Side-chain swaps in a nanobody against a cupin domain protein

The target is a cupin domain protein from Calidithermus roseus.

Target sequence: MAKQSGVPSPRASGATLTQVMACRLEPGCNEVMTLTYRYLPDLHREAAVQPDGILSRVLHNEGGVRTVIFAFDAGQELTEHTASRPAIVQILSGTGTLKLGADELEARPGTWVYMPAGLVHAIRAESPLILLLTLLPKE

Starting nanobody, numbered sequentially along the chain: EVQLVESGGGLVQAGGSLRLSCVASGITDDDYIMAWYRQPPGNERDWVATITNRNTSYADSVKGRFTVSRDNAKNTLYLQMNSLEPEDTATYYCWDILNDIWGQGTLVTVSS

Co-folded model of the target and the binder:
Amino acid sequence: MAKQSGVPSPRASGATLTQVMACRLEPGCNEVMTLTYRYLPDLHREAAVQPDGILSRVLHNEGGVRTVIFAFDAGQELTEHTASRPAIVQILSGTGTLKLGADELEARPGTWVYMPAGLVHAIRAESPLILLLTLLPKE
Amino acid sequence: EVQLVESGGGLVQAGGSLRLSCVASGITDDDYIMAWYRQPPGNERDWVATITNRNTSYADSVKGRFTVSRDNAKNTLYLQMNSLEPEDTATYYCWDILNDIWGQGTLVTVSS
């Protein structure tokens, strides 16, 4: 965490589409159901690396799922922490090092990680790096 | 939604101390990665300190003088600032990194 800038990027939102679904009509059902999806055609448009900083942006936070995109400049890191929710990390661009428990592993485009709740983890960017974090519902 | 409100800023003489608070609302669990930043007049925001549920870290310019801590029961982040110098004059912000929420800031002025 020694090299960080807190300058926020301009926020861009993706498209949200809503379809209204009537519940199947049975005696006593009077609920209108709404089904909503989130569509982002290009995750690389949702974050830009900032000089000497980290950007984070919440892309989705509904249905017990939270998705956050991060952009790190080279040398930036999020130091060791845990989460009470399981999570998936996907590296979209750039290179770095993931600490997962006691292991240090390469982060590169296409890297995918599932982390159970309670796993100590950290990330350090070695080049400008963009990653997607998805926090899953608690167990 | 999460909202952050900083408080505790004010005018203090060099060598003095202040404790800043950042009260969070809407947080539903104990997960956090939170930081203090400061923006000196006419300058960009500079990182001051970060706290996770496992560790703390500090910018070199404040190490040994500032201490970040958190009271989970109150959902409150603190920054204890000791041995203040005129160069510490800035608006201080807290940032909830996972929720991408910034507070509005609290002004600290350190007079010589």

Every structure and outcome here is a computed prediction, and nothing has been measured in a laboratory.

With glycine in place of Asn55 in CDR2, the binder is predicted to hold the target about as firmly as before. The asparagine hydrogen-bonds to target Glu80, whereas glycine makes no lasting contact, so that bond appears dispensable. The starting design remains the parent sequence, the best so far and the basis of the next mutant.

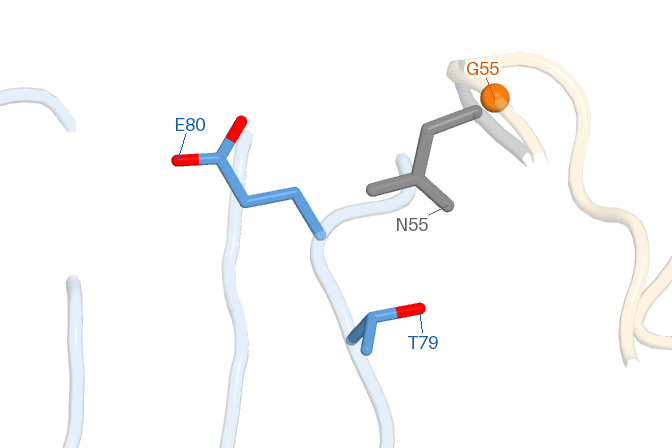
Glycine in place of binder Asn55 near target Thr79 and Glu80, with the old side chain gray, the new residue orange and the target blue. Each close-up shows one of several predicted models, with close polar atoms joined by dashes; the text goes by what most predictions agree on, which may be fewer bonds.

The next mutant has tyrosine in place of Arg54 in CDR2 and glutamate in place of Asp100 in CDR3, and the computed effect on binding is unfavorable. In the parent, Arg54 lies against target Glu80, His81 and Thr82. Asp100 forms a salt bridge and a backbone hydrogen bond with target Arg11 and touches target Ser56 and Arg57. The mutant cannot be placed reliably on the target, and neither swap can be blamed alone.

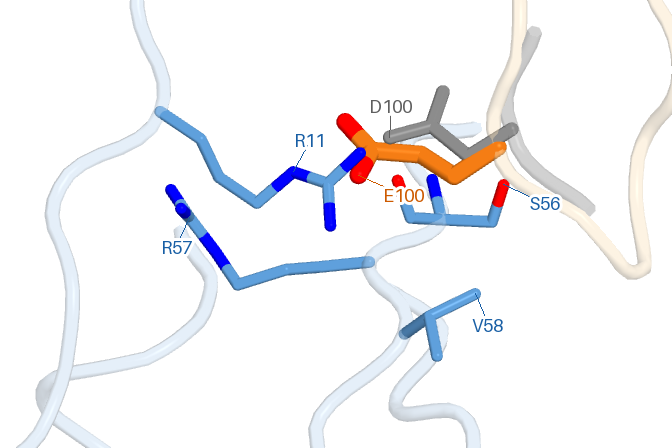
Glutamate in place of binder Asp100, with target Arg11, Ser56, Arg57 and Val58.

With proline in place of Asp29 in CDR1 and glutamate again in place of Asp100, predicted binding deteriorates relative to the parent sequence. Asp29 has no stable contact to lose, and the mutant's position is uncertain. The shared glutamate may be too long for the site by target Arg11, but it is never tested alone, and proline could also distort CDR1.

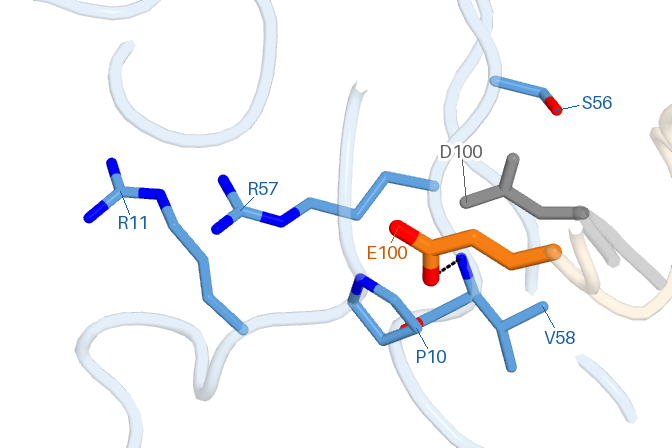
Glutamate in place of binder Asp100, with target Pro10, Arg11, Ser56 and Arg57.

After valine is put in place of Thr52 in CDR2, the binder is expected to show a large loss in affinity relative to the parent. Threonine hydrogen-bonds to the backbone of target Glu80 and rests on His81. Valine has a similar shape but no hydroxyl, so the missing bond is one possible cause, though no dependable bound structure is available to check it.

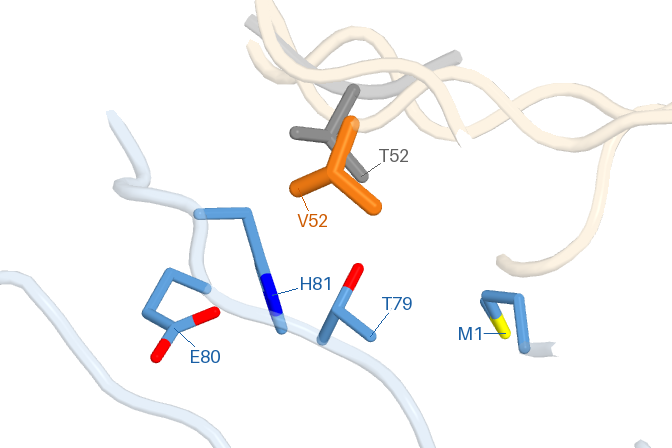
Valine in place of binder Thr52, laid onto the parent's pose near target Met1, Thr79, Glu80 and His81.

Compared with the parent sequence, the binder carrying glutamate in place of Asp29 shows essentially no change in predicted affinity. The longer side chain reaches target Arg66 and forms a salt bridge that aspartate lacks. Its benefit may be offset by the cost of shedding water and ordering a flexible chain.

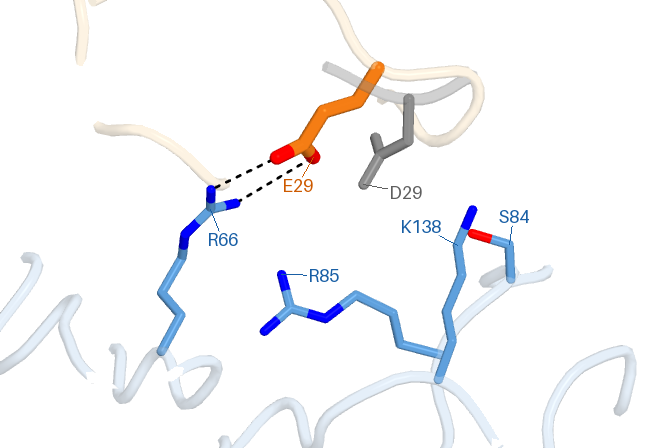
Glutamate in place of binder Asp29, with target Arg66, Ser84, Arg85 and Lys138.

With isoleucine in place of Thr52 and aspartate in place of Asn53, the modelled binder holds the target about as firmly as the parent. Isoleucine loses the bond to target Glu80 but contacts Leu78 as well as His81. Aspartate keeps asparagine's hydrogen bond to the backbone of target Thr82 and loses the one to its side chain. Elsewhere, binder Asp30 pairs with target Lys138 and binder Asn55 bonds to the Glu80 backbone, while binder Ile33 and Arg54 lose some packing. The hydroxyl at position 52 is therefore not always required, perhaps because other contacts can compensate.

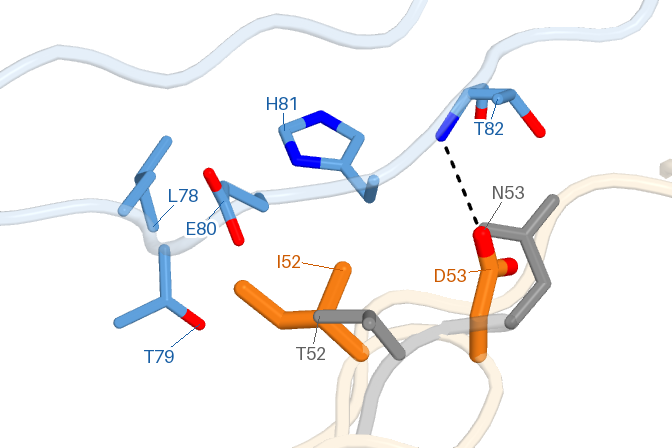
Isoleucine and aspartate in place of binder Thr52 and Asn53, along target Leu78 to Thr82.

For threonine in place of Ile33 in CDR1 together with glycine in place of Thr52, the predicted effect is strongly unfavorable. Ile33 sits against target Leu78 and His81, and Thr52 also touches that histidine. Shrinking both plausibly strips support from this patch, and no convincing complex emerges.

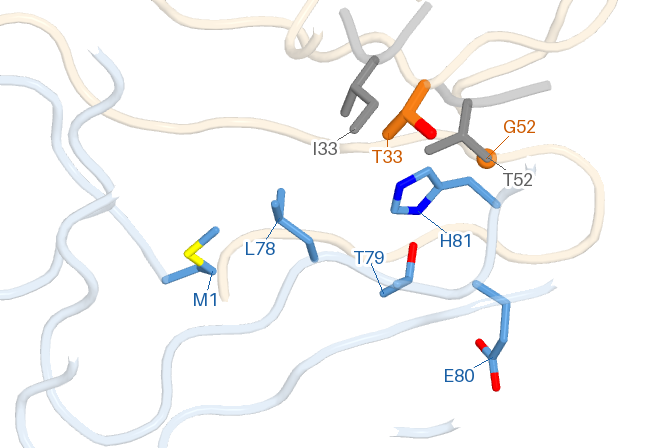
Threonine and glycine in place of binder Ile33 and Thr52, near target Met1 and Leu78 to His81.

With alanine in place of Asp29 and aspartate in place of Ser57 in CDR2, computed binding stays about level with the parent's. Neither original residue has a steady partner, nor does the alanine. The new aspartate forms a salt bridge with target Arg57, but the binder docks differently, so this is no simple addition to the old interface.

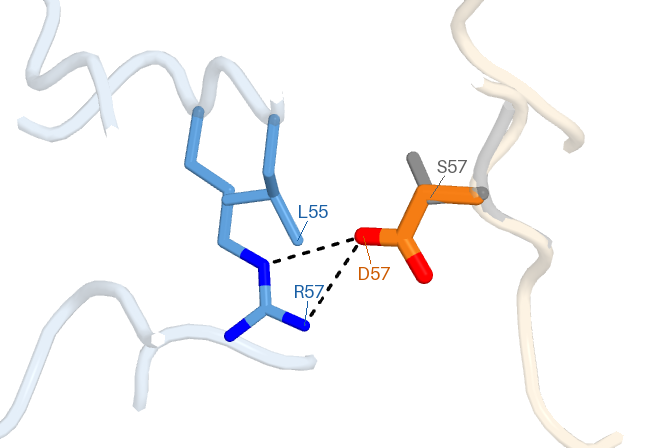
Aspartate in place of binder Ser57 near target Leu55 and Arg57, with the old binder laid onto the new pose.

After tryptophan is put in place of Asn53, a large loss in affinity is expected. Asparagine hydrogen-bonds to both the backbone and the side chain of target Thr82. A bulky indole probably cannot reproduce that close polar fit, and the mutant has no well-defined placement.

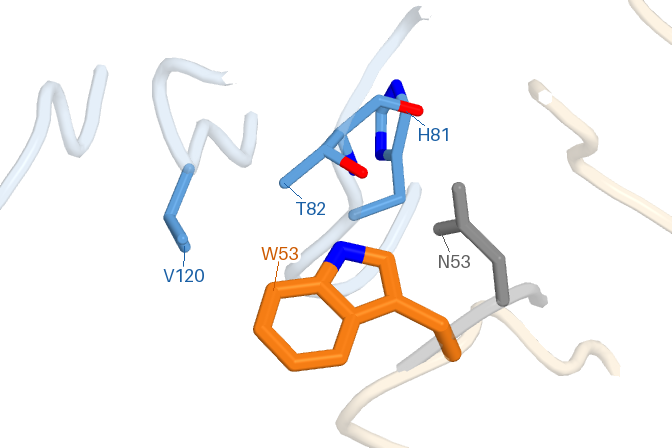
Tryptophan in place of binder Asn53, with target His81, Thr82 and Val120.

Compared with the parent, the binder carrying alanine in place of Asn53 shows a loss of predicted affinity. Its docking is also unresolved, but a methyl group cannot hydrogen-bond to target Thr82. Since both small and large replacements do harm, while aspartate is tolerated in a double mutant, the position seems to need a compact polar group.

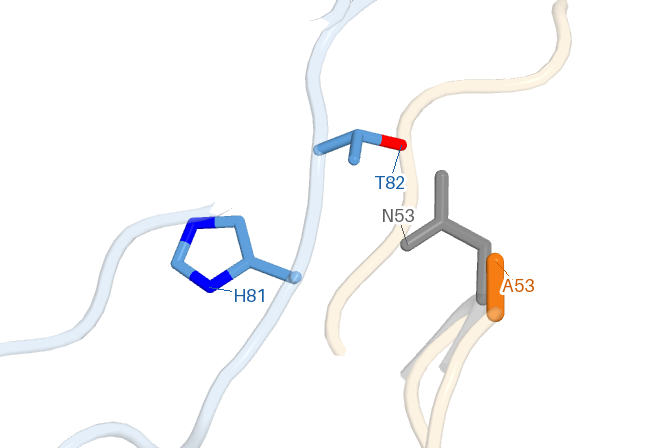
Alanine in place of binder Asn53, with target His81 and Thr82.

With threonine in place of Asp29 and glutamate in place of Thr50 in CDR2, the binder is predicted to hold the target far less firmly. Thr50 touches target Met1 in the parent, and the mutant yields no trustworthy pose. Position 29 tolerates some other swaps, so suspicion falls on the larger, charged glutamate, though its effect is not isolated. The starting design is still the parent.

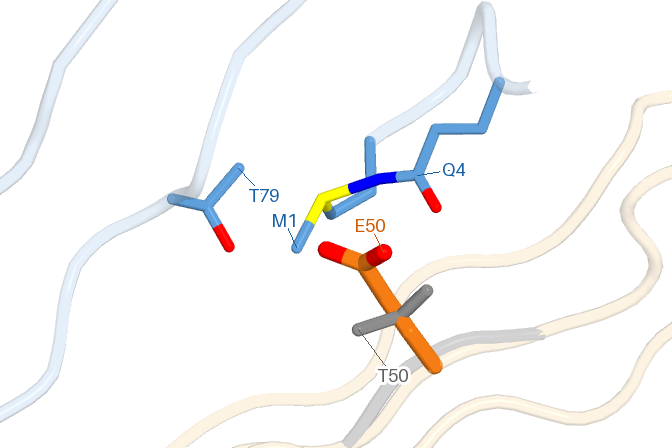
Glutamate in place of binder Thr50, laid onto the parent's pose near target Met1, Gln4 and Thr79.

For serine in place of Asp31 in CDR1 together with leucine in place of Arg54, the computed effect on binding is strongly favorable. Serine gives up aspartate's packing against target Ala83 and Ser84 and its hydrogen bonds to Ser84. Leucine stays against target Glu80 and His81 and trades Thr82 for Val120, a suitable nonpolar partner. Meanwhile binder Asp30 gains salt bridges to target Arg66 and Arg85 and a contact with Leu135. Both the hydrophobic fit and the new charge pairs may contribute, and the credit cannot be divided between the swaps. This mutant becomes the parent sequence.

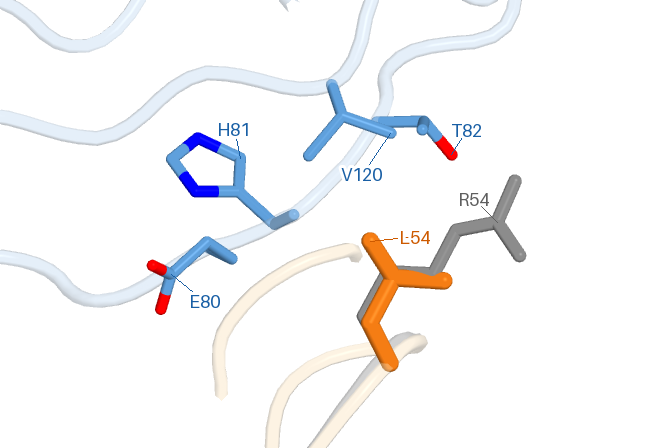
Leucine in place of binder Arg54, with target Glu80, His81, Thr82 and Val120.

With glutamate in place of Tyr32 in CDR1, predicted binding improves over the new parent. Tyrosine lies along target Thr82, Ala83 and Ser84, bonding to the serine's backbone and side chain. Glutamate keeps only the Ala83 contact and the backbone bond, and binder Ile33 loses touch with target Leu78. These contacts do not explain the gain, although a negative charge may suit the neighborhood of target Arg85. The swap is carried forward into the parent.

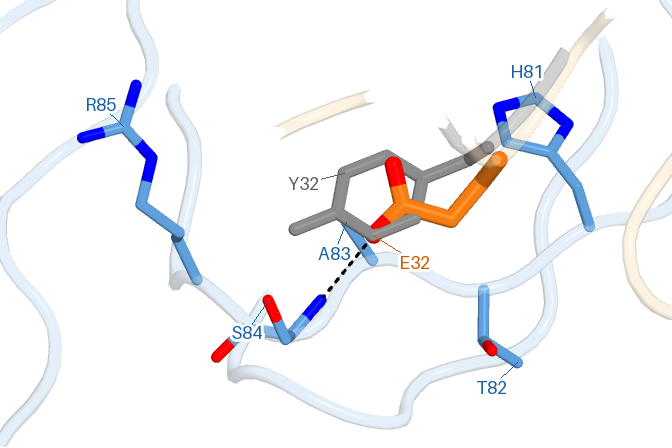
Glutamate in place of binder Tyr32, along target His81 to Arg85.

After arginine is put in place of Thr52 and phenylalanine in place of Trp95 in CDR3, the binder is expected to show a large loss in affinity. Thr52 fits against target Glu80 and His81, and Trp95 rests on target Ile54. Arginine may crowd the first site and the smaller ring may underfill the second, but the mutant's placement is too uncertain to tell.

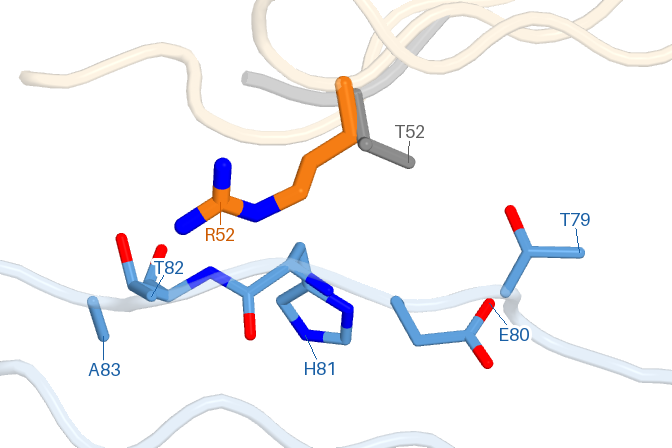
Arginine in place of binder Thr52, laid onto the parent's pose along target Thr79 to Ala83.

Compared with the parent sequence, the binder carrying tyrosine in place of Asp30 in CDR1 shows a loss of modelled affinity. Aspartate bridges target Arg66 and Arg85 and touches Leu135, whereas the neutral, bulky tyrosine finds no lasting partner. This suggests that a small acid between the arginines is valuable.

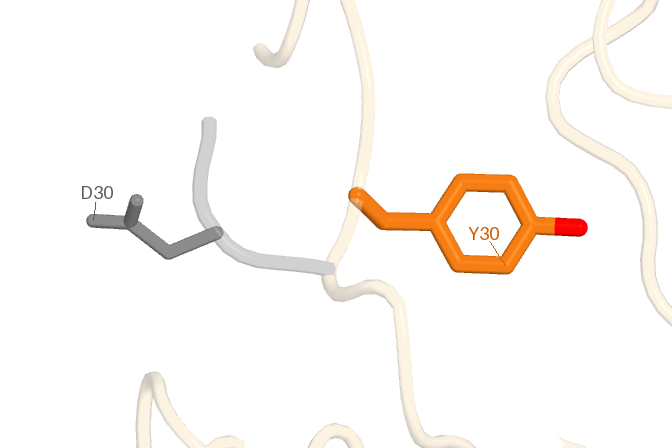
Tyrosine in place of binder Asp30, with the old binder laid onto the new pose and no target residue close enough to draw.

With phenylalanine in place of Leu54 and glutamine in place of Asn55, the binder is predicted to hold the target less firmly. Phenylalanine retains target Glu80 and Val120 but loses His81. Glutamine merely touches target Thr79 and Glu80, where asparagine makes hydrogen bonds, and binder Thr52 no longer packs against Glu80. The larger pair appears to fit this loop less closely.

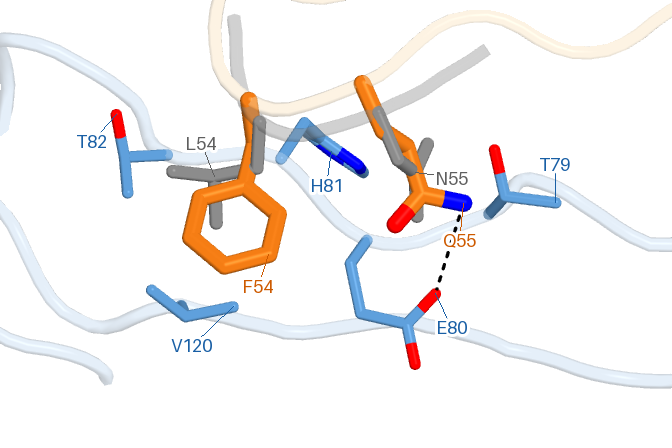
Phenylalanine and glutamine in place of binder Leu54 and Asn55, near target Thr79 to Thr82 and Val120.

For tyrosine in place of Glu32 together with phenylalanine in place of Leu54, the computed effect is unfavorable. Tyrosine regains its bond to the target Ser84 side chain, while phenylalanine again loses target His81. Binder Asp30, Ile33 and framework Tyr37 add contacts with target Arg85, Leu78 and Gln4 respectively, so extra contacts need not mean tighter predicted binding. Undoing the helpful glutamate could account for the loss, leaving phenylalanine's share unknown.

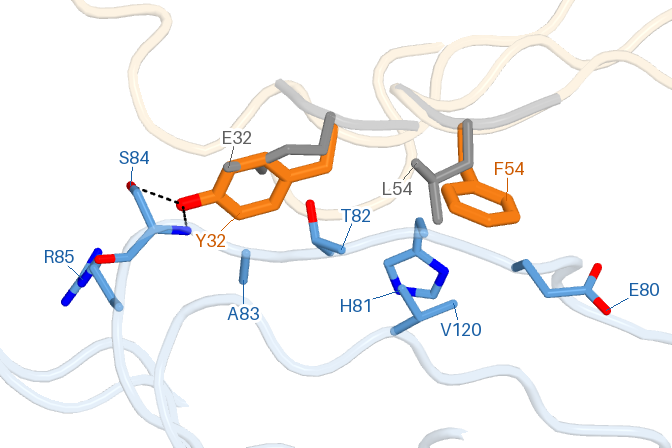
Tyrosine and phenylalanine in place of binder Glu32 and Leu54, near target Glu80 to Arg85 and Val120.

With leucine in place of both Glu32 and Ile33, predicted binding deteriorates relative to the parent. Leu32 still touches target Ala83 but lacks the bond to the Ser84 backbone, and Leu33 keeps the contact with target His81. Binder Asp30 also slips off target Leu135. Losing the acid at position 32 is a plausible cause, though the changed branching at 33 may contribute.

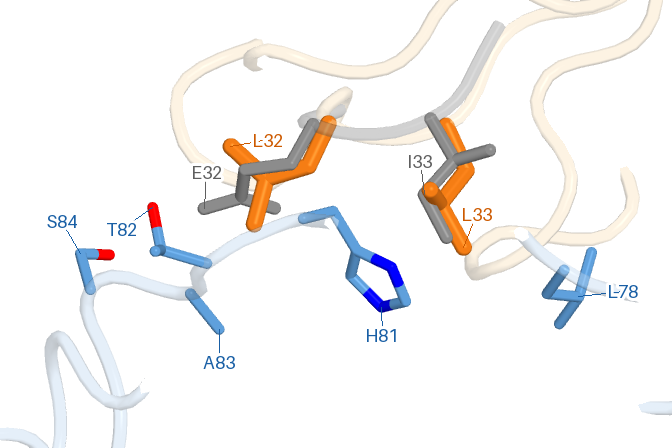
Leucines in place of binder Glu32 and Ile33, near target Leu78 and His81 to Ser84.

The best design overall has serine in place of Asp31, glutamate in place of Tyr32 and leucine in place of Arg54. It is predicted to bind far better than the starting nanobody, with a confidently modelled interface.

Final sequence: EVQLVESGGGLVQAGGSLRLSCVASGITDDSEIMAWYRQPPGNERDWVATITNLNTSYADSVKGRFTVSRDNAKNTLYLQMNSLEPEDTATYYCWDILNDIWGQGTLVTVSS

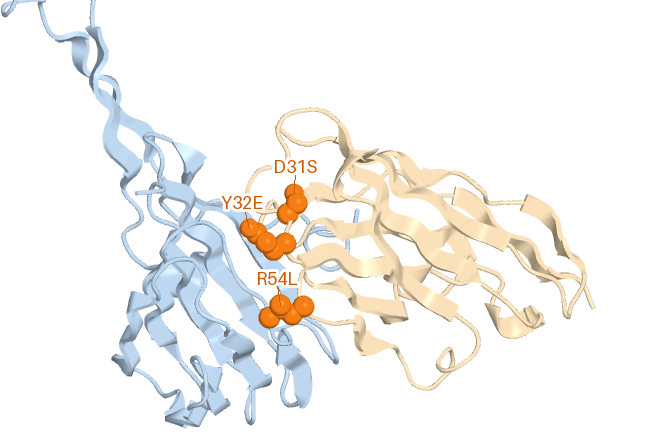
The whole final complex, with the target pale blue, the binder pale orange and the side chains of binder Ser31, Glu32 and Leu54 as orange spheres.

Against this target, the predictions favor acids at two places in CDR1: Asp30 between target Arg66 and Arg85, and Glu32 at the backbone of target Ser84. Beside them, nonpolar Ile33 meets target His81. In CDR2 they favor modest side chains that follow the target loop, with Thr52 bonding to the Glu80 backbone, a compact polar residue at 53 bonding to Thr82, and aliphatic Leu54 against His81 and Val120. Binder Asn55 adds hydrogen bonds, though it appears dispensable in the starting design.

CDR3 covers the target's strands, and its preferences are less tested. Hydrophobic Trp95, Ile97 and Leu98 meet the patch formed by target Ile54, Phe70 and Leu78, Asn99 bonds to target Arg66, and Asp100 lies against target Ser56 and Arg57.

The predictions argue against valine at binder position 52, alanine or tryptophan at 53, and tyrosine at 30 or 32. On the weaker evidence of double mutants, they also discourage glycine or arginine at 52, aromatic rings at 54, phenylalanine at 95, and glutamate at 50 or 100. New salt bridges from positions 29 and 57 bring no predicted gain, so charge seems to help only where it is well placed.